User: The target is a SPOR domain-containing protein from Xanthomonadaceae.

Target sequence: MAAAPKTSPTVPTPAPVPERCASLGPYPARADADAALARIRGQATRSSVREDKDAGVSTFRVMLPNVGDRAAAQALVKRIAAAGIGDYYVIAQGEDNSVALGQYQSRERAERRQASLVSAGFPAQLLPSGTGQSRWWIDVRSASAPTALQGAAGATRQRSLDCSALR

Starting nanobody, numbered sequentially along the chain: QVQLVESGGGLVQAGGSLRLSCTASGRTSSIVYMAWFRQAPGKEREFLATVFWGSGSIYYMDSVKGRFTISRDKGKNTVYLQMDSLKPEDTAVYYCTAFSYADPPPLYWGQGTQVTVSS

Structure prediction before any mutation:
Amino acid sequence: MAAAPKTSPTVPTPAPVPERCASLGPYPARADADAALARIRGQATRSSVREDKDAGVSTFRVMLPNVGDRAAAQALVKRIAAAGIGDYYVIAQGEDNSVALGQYQSRERAERRQASLVSAGFPAQLLPSGTGQSRWWIDVRSASAPTALQGAAGATRQRSLDCSALR
Amino acid sequence: QVQLVESGGGLVQAGGSLRLSCTASGRTSSIVYMAWFRQAPGKEREFLATVFWGSGSIYYMDSVKGRFTISRDKGKNTVYLQMDSLKPEDTAVYYCTAFSYADPPPLYWGQGTQVTVSS
């Protein structure tokens, strides 16, 4: 009798296929992304549908829109200036004046400007401007290869995604 | 001078709802906007929603759009925040603000109301 248990072939248990995370899309409407997700749902351990509101956006404006008459807008500007925040102007539109507080090509720069205004107590809005429309994406975590998921979802593109974004 | 009193905070389970209110008193004829902000411990103040008193225009941060609804009763100088589908991440002190252009033009803050969302 062989004393050694047969060294069963140490076919290593195949290493578990590490899950990968990817973004699949773009889709022109949420319903399109939802349908595509339904086609791959059995292959995903985590998934979500995400709107890319910046698709087709050329600039990001930070402003206080429709604050009221000229006196209200000027008082608001005076208080903003007293908080040490510069680079603003009033947009006069009869009885519905606005305060422009910056225009940026980067969402991140506009968000930093907006955050400083919010910290000082002003409800600044971030308003994207452009001629395009939102696009939709599917973010997935899966052991399936992203290229296989892309094909099954009918997505024209696939992008790598950090899996921490899906936890 | 304007005084702001918030109410309606409390403890709620995740998925639940709360309605906050904020009433302005004193010299309220010059209010330009009323707004809701919140601040969680260790985090920066976050804008949530505003209503401009003259125009009636309403604006939301994207993070709460669809879950939170601001409304007002202009006759009572009161603004409301209906908060639905609450998450533990919504746990914070919620502040009402008002901006008035009375001379000098001050920005007023309420003392805040605690909202705690348990998981």

Expert: Every structure and effect on binding discussed here is computed rather than measured.

User: What does mutating the nanobody's leucine 107 to phenylalanine do?

Expert: It is predicted to be strongly deleterious. Leu107, in CDR3, rests against the target's Gly121. The mutant has no reliable docked structure, so perhaps the ring does not fit these surroundings.

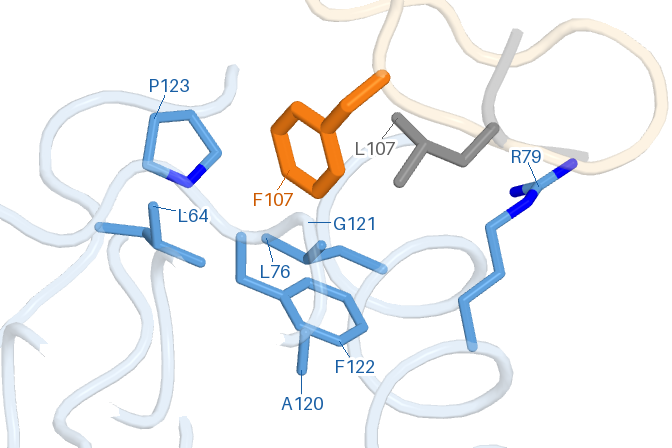
Leucine 107 to phenylalanine near target Arg79 and Gly121, with the old side chain gray, the new one orange and target residues blue. Throughout, dashed lines are the polar contacts of just the one model drawn; only those that persist from model to model count as bonds in the text.

User: And tyrosine 59 to arginine?

Expert: This mutant ranks far lower, with no dependable binding mode. Tyr59, in CDR2, lies against target Pro65 and Gln125 and hydrogen-bonds to Asn66. Flexible arginine probably cannot replace that flat, polar-tipped ring.

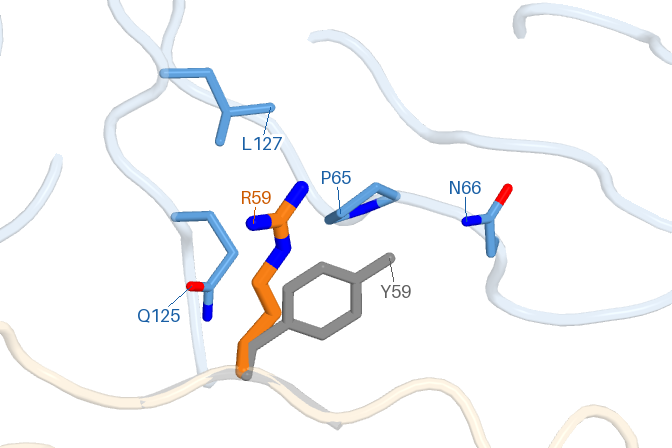
Tyrosine 59 to arginine, overlaid on the parent's pose, near target Pro65, Asn66 and Gln125.

User: What about proline 105 to isoleucine with leucine 107 to valine?

Expert: The calculation strongly disfavors the pair and cannot place the mutant confidently. In CDR3, Pro105 only grazes target Arg79, while Leu107 contacts Gly121. Lost loop rigidity or valine's shorter reach could be responsible.

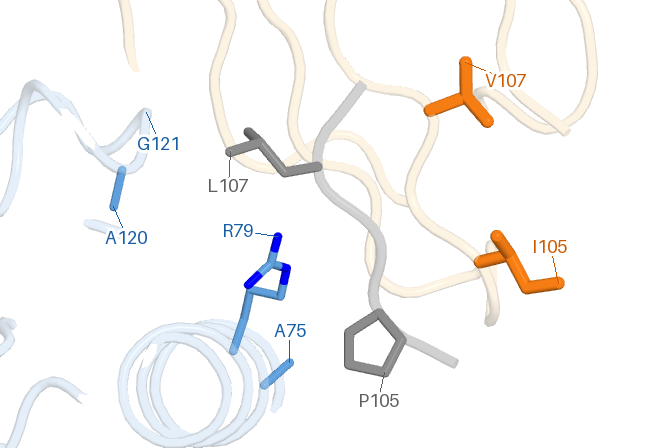
Proline 105 to isoleucine and leucine 107 to valine, overlaid on the parent's pose, near target Arg79 and Gly121.

User: Valine 32 to phenylalanine with phenylalanine 99 to valine?

Expert: Together they are computed to be highly unfavorable, leaving no convincing complex. Val32 in CDR1 meets target Ala72, and Phe99 in CDR3 covers Ala75, Leu76 and Arg79 on the same helix. The swap may crowd one spot and underfill the other.

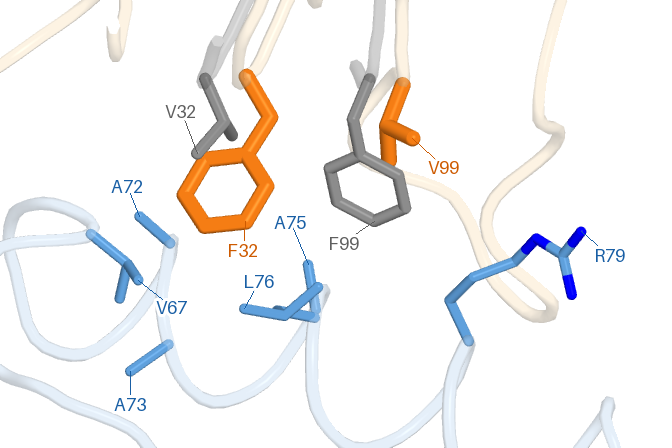
Valine 32 to phenylalanine and phenylalanine 99 to valine near target Ala72, Ala75, Leu76 and Arg79.

User: How does leucine 107 to tryptophan fare?

Expert: It ranks far below the parent sequence, and its placement is uncertain. As with phenylalanine, a ring may be hard to accommodate beside target Gly121 with CDR3 as it stands.

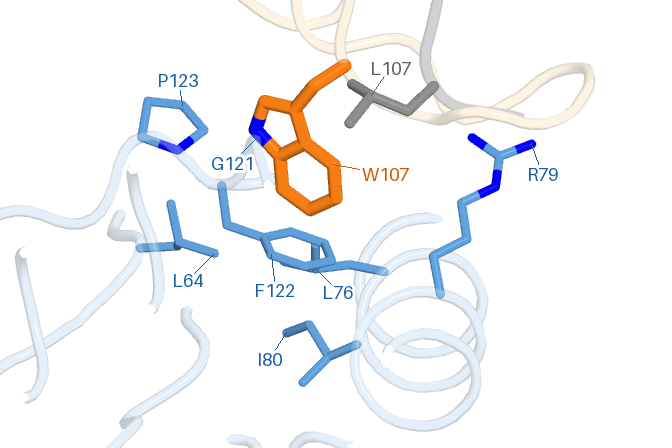
Leucine 107 to tryptophan near target Leu76, Arg79 and Gly121.

User: And tyrosine 33 to phenylalanine?

Expert: The mutation is predicted to destabilize the complex greatly, and no trustworthy pose emerges. Tyr33, in CDR1, sits against target Leu76 and Pro123 and hydrogen-bonds to the Gly121 backbone. Phenylalanine lacks the hydroxyl, which suggests that bond matters in this design.

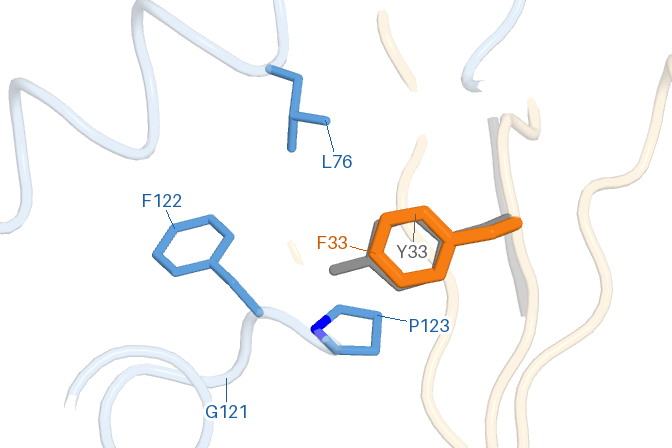
Tyrosine 33 to phenylalanine near target Leu76, Gly121 and Pro123.

User: What about tyrosine 101 to alanine with leucine 107 to phenylalanine?

Expert: This mutant is predicted to be beneficial and becomes the parent sequence. Tyr101 leaned on target Ala72 and Ala75, whereas alanine just brushes Ala71 and Ala75. Phe107 reaches beyond Gly121 to Arg79 and Phe122. The binder's Asp103 gains a salt bridge to Lys78, and its Pro105 settles against Ala75 and Lys78.

Since Phe107 alone was disfavored, removing the tyrosine plausibly lets CDR3 rearrange around the new ring. The effect of Ala101 by itself is unknown.

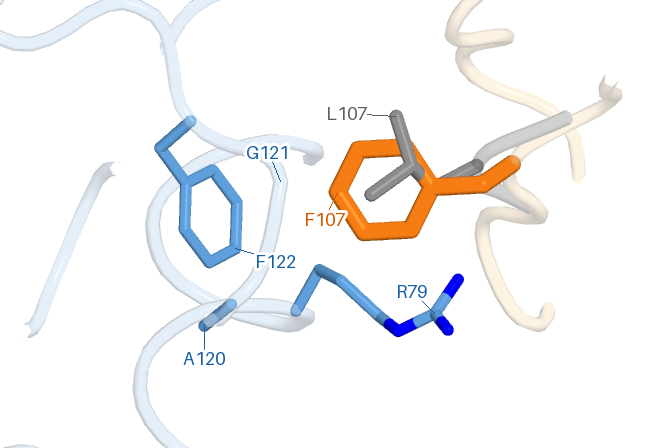
Leucine 107 to phenylalanine near target Arg79, Ala120, Gly121 and Phe122.

User: Phenylalanine 99 to leucine with proline 106 to lysine?

Expert: The pair ranks lower. Leu99 keeps target Leu76 and Arg79 but loses Ala75, and Lys106 makes no lasting contact where proline skimmed Arg79. The binder's Pro105 loses its backbone hydrogen bond to Arg79, although Ser57 gains one to Asn66. Thinner coverage of the helix may be the cost.

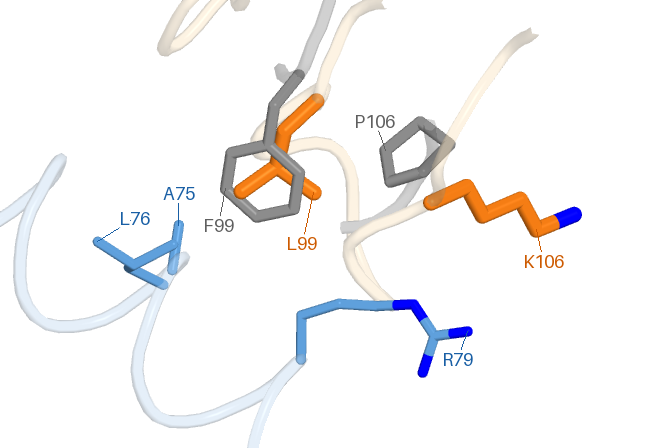
Phenylalanine 99 to leucine and proline 106 to lysine near target Ala75, Leu76 and Arg79.

User: Valine 32 to isoleucine with proline 105 to tyrosine?

Expert: These are computed to be very unfavorable, with no credible docking. Val32 contacted target Ala72, while Pro105 lay on Ala75 and Lys78 and bonded to Arg79 through its backbone. Both mutants enlarging residue 32 rank poorly, hinting at limited room, but neither changes it alone.

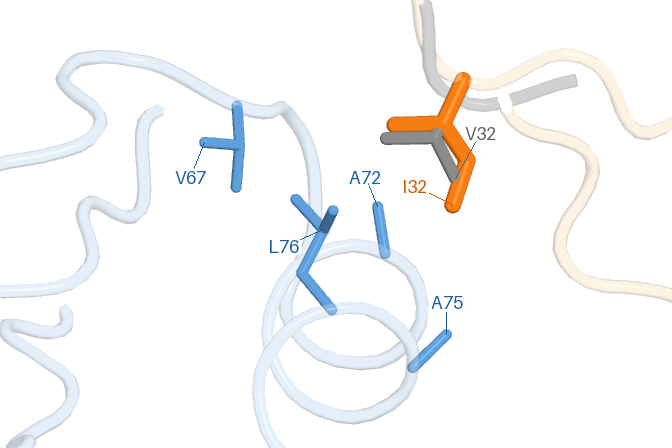
Valine 32 to isoleucine near target Val67, Ala72 and Leu76.

User: And proline 105 to tyrosine with proline 106 to lysine?

Expert: The calculation favors this mutant, making it the parent sequence. Tyr105 lies farther along the target helix, on Ala82, and the binder's Pro104 takes over Ala75 and Lys78. Lys106, like the proline, scarcely meets Arg79, and Asp103 loses its salt bridge to Lys78.

Removing both prolines may let the loop cover more helix. Each mutation also appeared in a disfavored pair, so neither earns the credit alone.

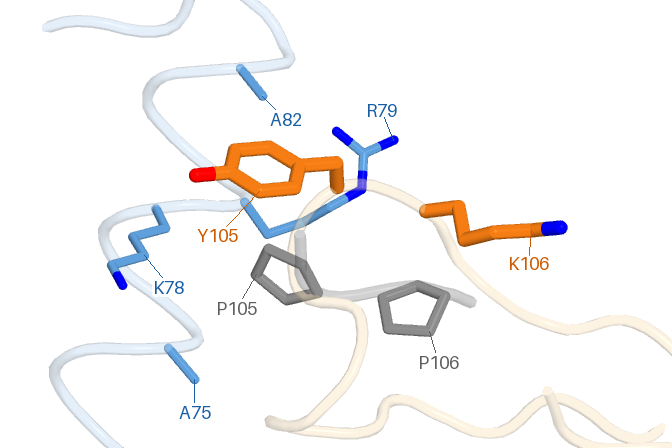
Proline 105 to tyrosine and proline 106 to lysine near target Ala75, Lys78, Arg79 and Ala82.

User: Phenylalanine 52 to lysine with tyrosine 59 to leucine?

Expert: The combination is predicted to be severely deleterious and has no reliable pose. In CDR2, Phe52 covered target Val67, a poor partner for a charge. Leucine cannot reproduce Tyr59's hydrogen bonds to Asn66 and the Pro65 backbone. Either loss could matter.

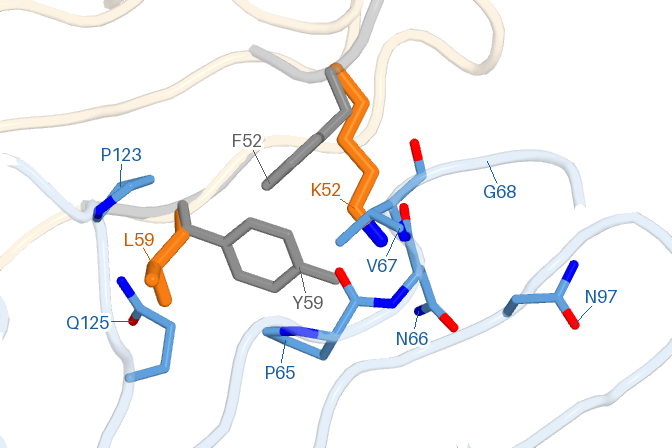
Phenylalanine 52 to lysine and tyrosine 59 to leucine, overlaid on the parent's pose, near target Pro65, Asn66 and Val67.

User: Tyrosine 59 to leucine with phenylalanine 99 to lysine?

Expert: This ranks much lower, again without a confident complex. Besides giving up Tyr59's hydrogen bonds, it puts a positive charge where Phe99 met target Leu76 and the positive Arg79, probably an awkward setting.

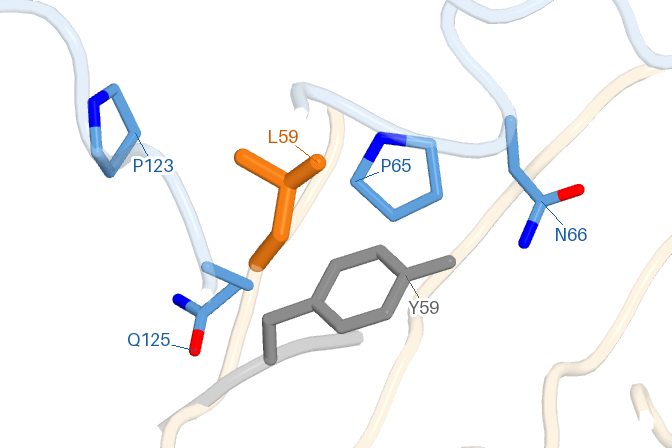
Tyrosine 59 to leucine near target Pro65, Asn66 and Gln125.

User: What about threonine 50 to isoleucine with phenylalanine 52 to histidine?

Expert: The calculation heavily disfavors them. In CDR2, Ile50 retains threonine's contact with target Pro123, but His52 meets Asn66 instead of Val67. The nanobody shifts: its Val32 moves from Ala72 to Val67, and its Arg45 and Ser55 lose hydrogen bonds to the Ser119 and Asn66 backbones. New contacts, including Tyr59 bonding to the target's Leu126 backbone, apparently do not compensate.

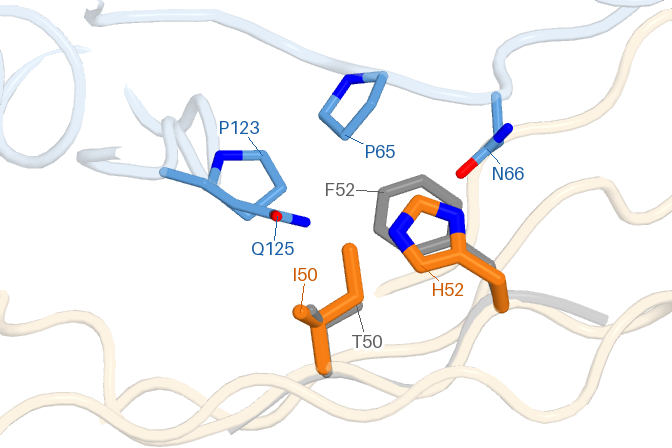
Threonine 50 to isoleucine and phenylalanine 52 to histidine, with the old binder overlaid on the new pose, near target Asn66 and Pro123.

User: Threonine 50 to tyrosine with tyrosine 105 to asparagine?

Expert: The pair is predicted to destabilize the complex substantially. Tyr50 stays on target Pro123 and adds a hydrogen bond to Gln125, but the binder's Tyr59 loses its bond to Asn66. Asn105 only skims Arg79 and Ala82, giving up tyrosine's packing. Crowding in CDR2 or the lost ring could explain it.

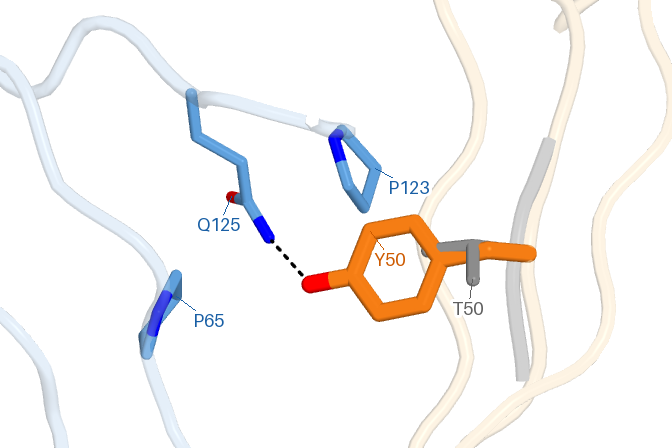
Threonine 50 to tyrosine near target Pro65, Pro123 and Gln125.

User: Serine 55 to phenylalanine?

Expert: It is predicted to be neutral, so the parent sequence stays. This CDR2 position trades a hydrogen bond to the target's Asn66 backbone for contact with Glu95 and Asp96, seemingly an even exchange.

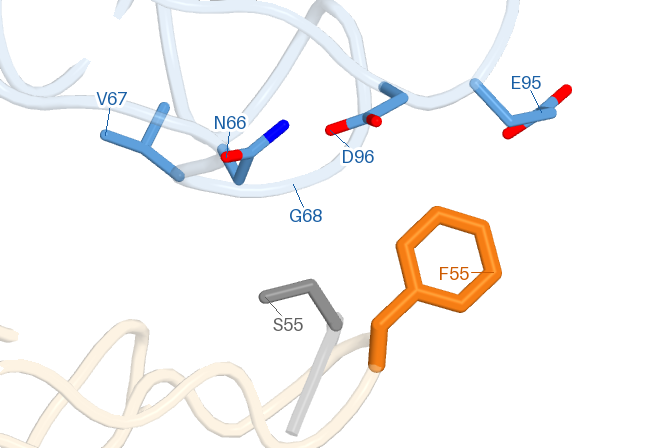
Serine 55 to phenylalanine near target Asn66, Glu95 and Asp96.

User: And tyrosine 33 to phenylalanine in the current parent sequence?

Expert: Now it is computed to be favorable and is carried forward. After the CDR3 changes, Tyr33 contacts only target Pro123, with no bond to Gly121. Phe33 reaches Leu76 as well, as does the binder's Val32, and Pro104 forms a backbone-to-backbone hydrogen bond with Arg79. A hydroxyl useful in the starting design has probably become a burden in a nonpolar spot.

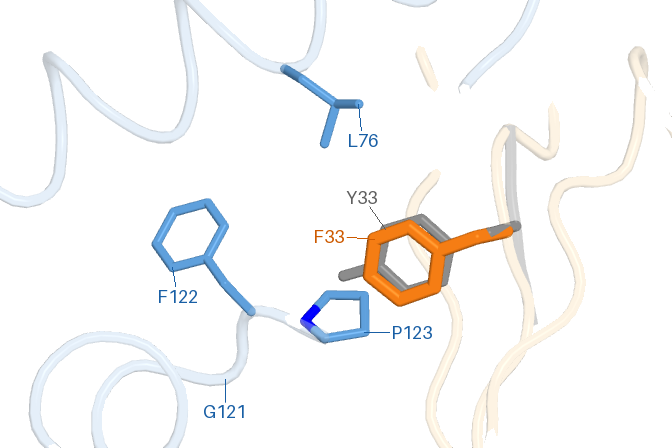
Tyrosine 33 to phenylalanine near target Leu76, Gly121 and Pro123.

User: Phenylalanine 33 to arginine?

Expert: This mutant ranks far lower and cannot be docked with confidence. Replacing the ring between target Leu76 and Pro123 would likely bury a charge among hydrophobic side chains.

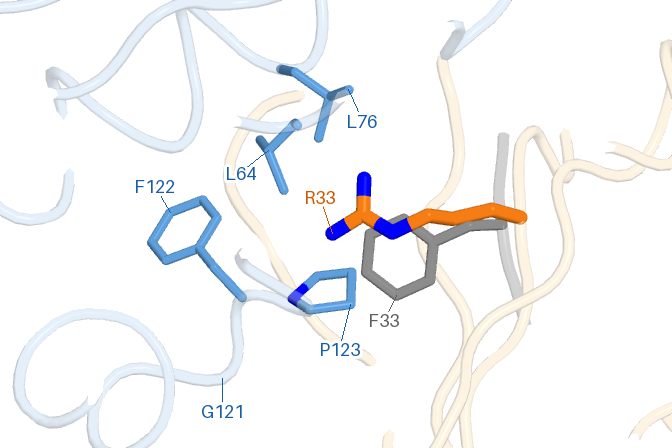
Phenylalanine 33 to arginine, overlaid on the parent's pose, near target Leu76 and Pro123.

User: Which design is best overall?

Expert: The one carrying Phe33, Ala101, Tyr105, Lys106 and Phe107. It ranks far higher than the start, with a confidently predicted interface.

Final sequence: QVQLVESGGGLVQAGGSLRLSCTASGRTSSIVFMAWFRQAPGKEREFLATVFWGSGSIYYMDSVKGRFTISRDKGKNTVYLQMDSLKPEDTAVYYCTAFSAADPYKFYWGQGTQVTVSS

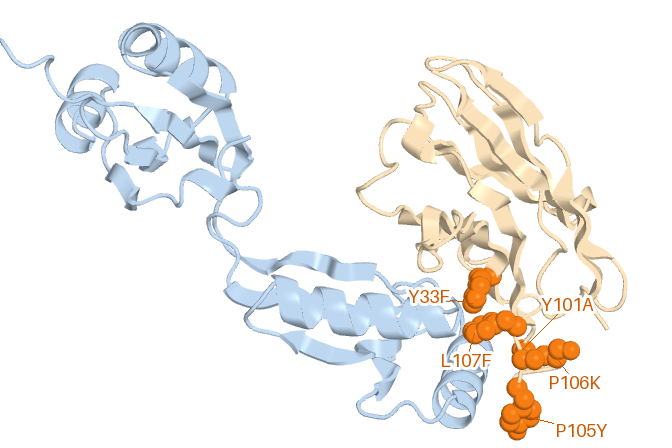
The final complex, with the target pale blue, the binder pale orange and side chains differing from the start as orange spheres.

User: What does this target want from a binder?

Expert: The predictions favor broad, largely nonpolar coverage of the target's Ala72 to Ala82 helix and the loop around Gly121 and Pro123. The binder supplies rings at 33, 99, 105 and 107, with compact Val32 and Pro104 against the helix. Phe107 is favored alongside Ala101, and Phe33 once tyrosine's hydrogen bond to Gly121 is gone.

In CDR2, they favor keeping small Thr50 on target Pro123, Phe52 on Val67, and Tyr59 for packing and hydrogen bonding at Pro65, while position 55 tolerates serine or phenylalanine. Framework Phe37 and Phe47 cover target Val118, and Arg45 bonds to the Ser119 backbone, though none was varied.

The predictions argue against positive charges at binder positions 33, 52, 59 and 99, and extra bulk at 32 or 50, although only the charges at 33 and 59 were assessed singly. They also warn against judging a mutation apart from its neighbors, since the same change can rank lower in one design and higher in another.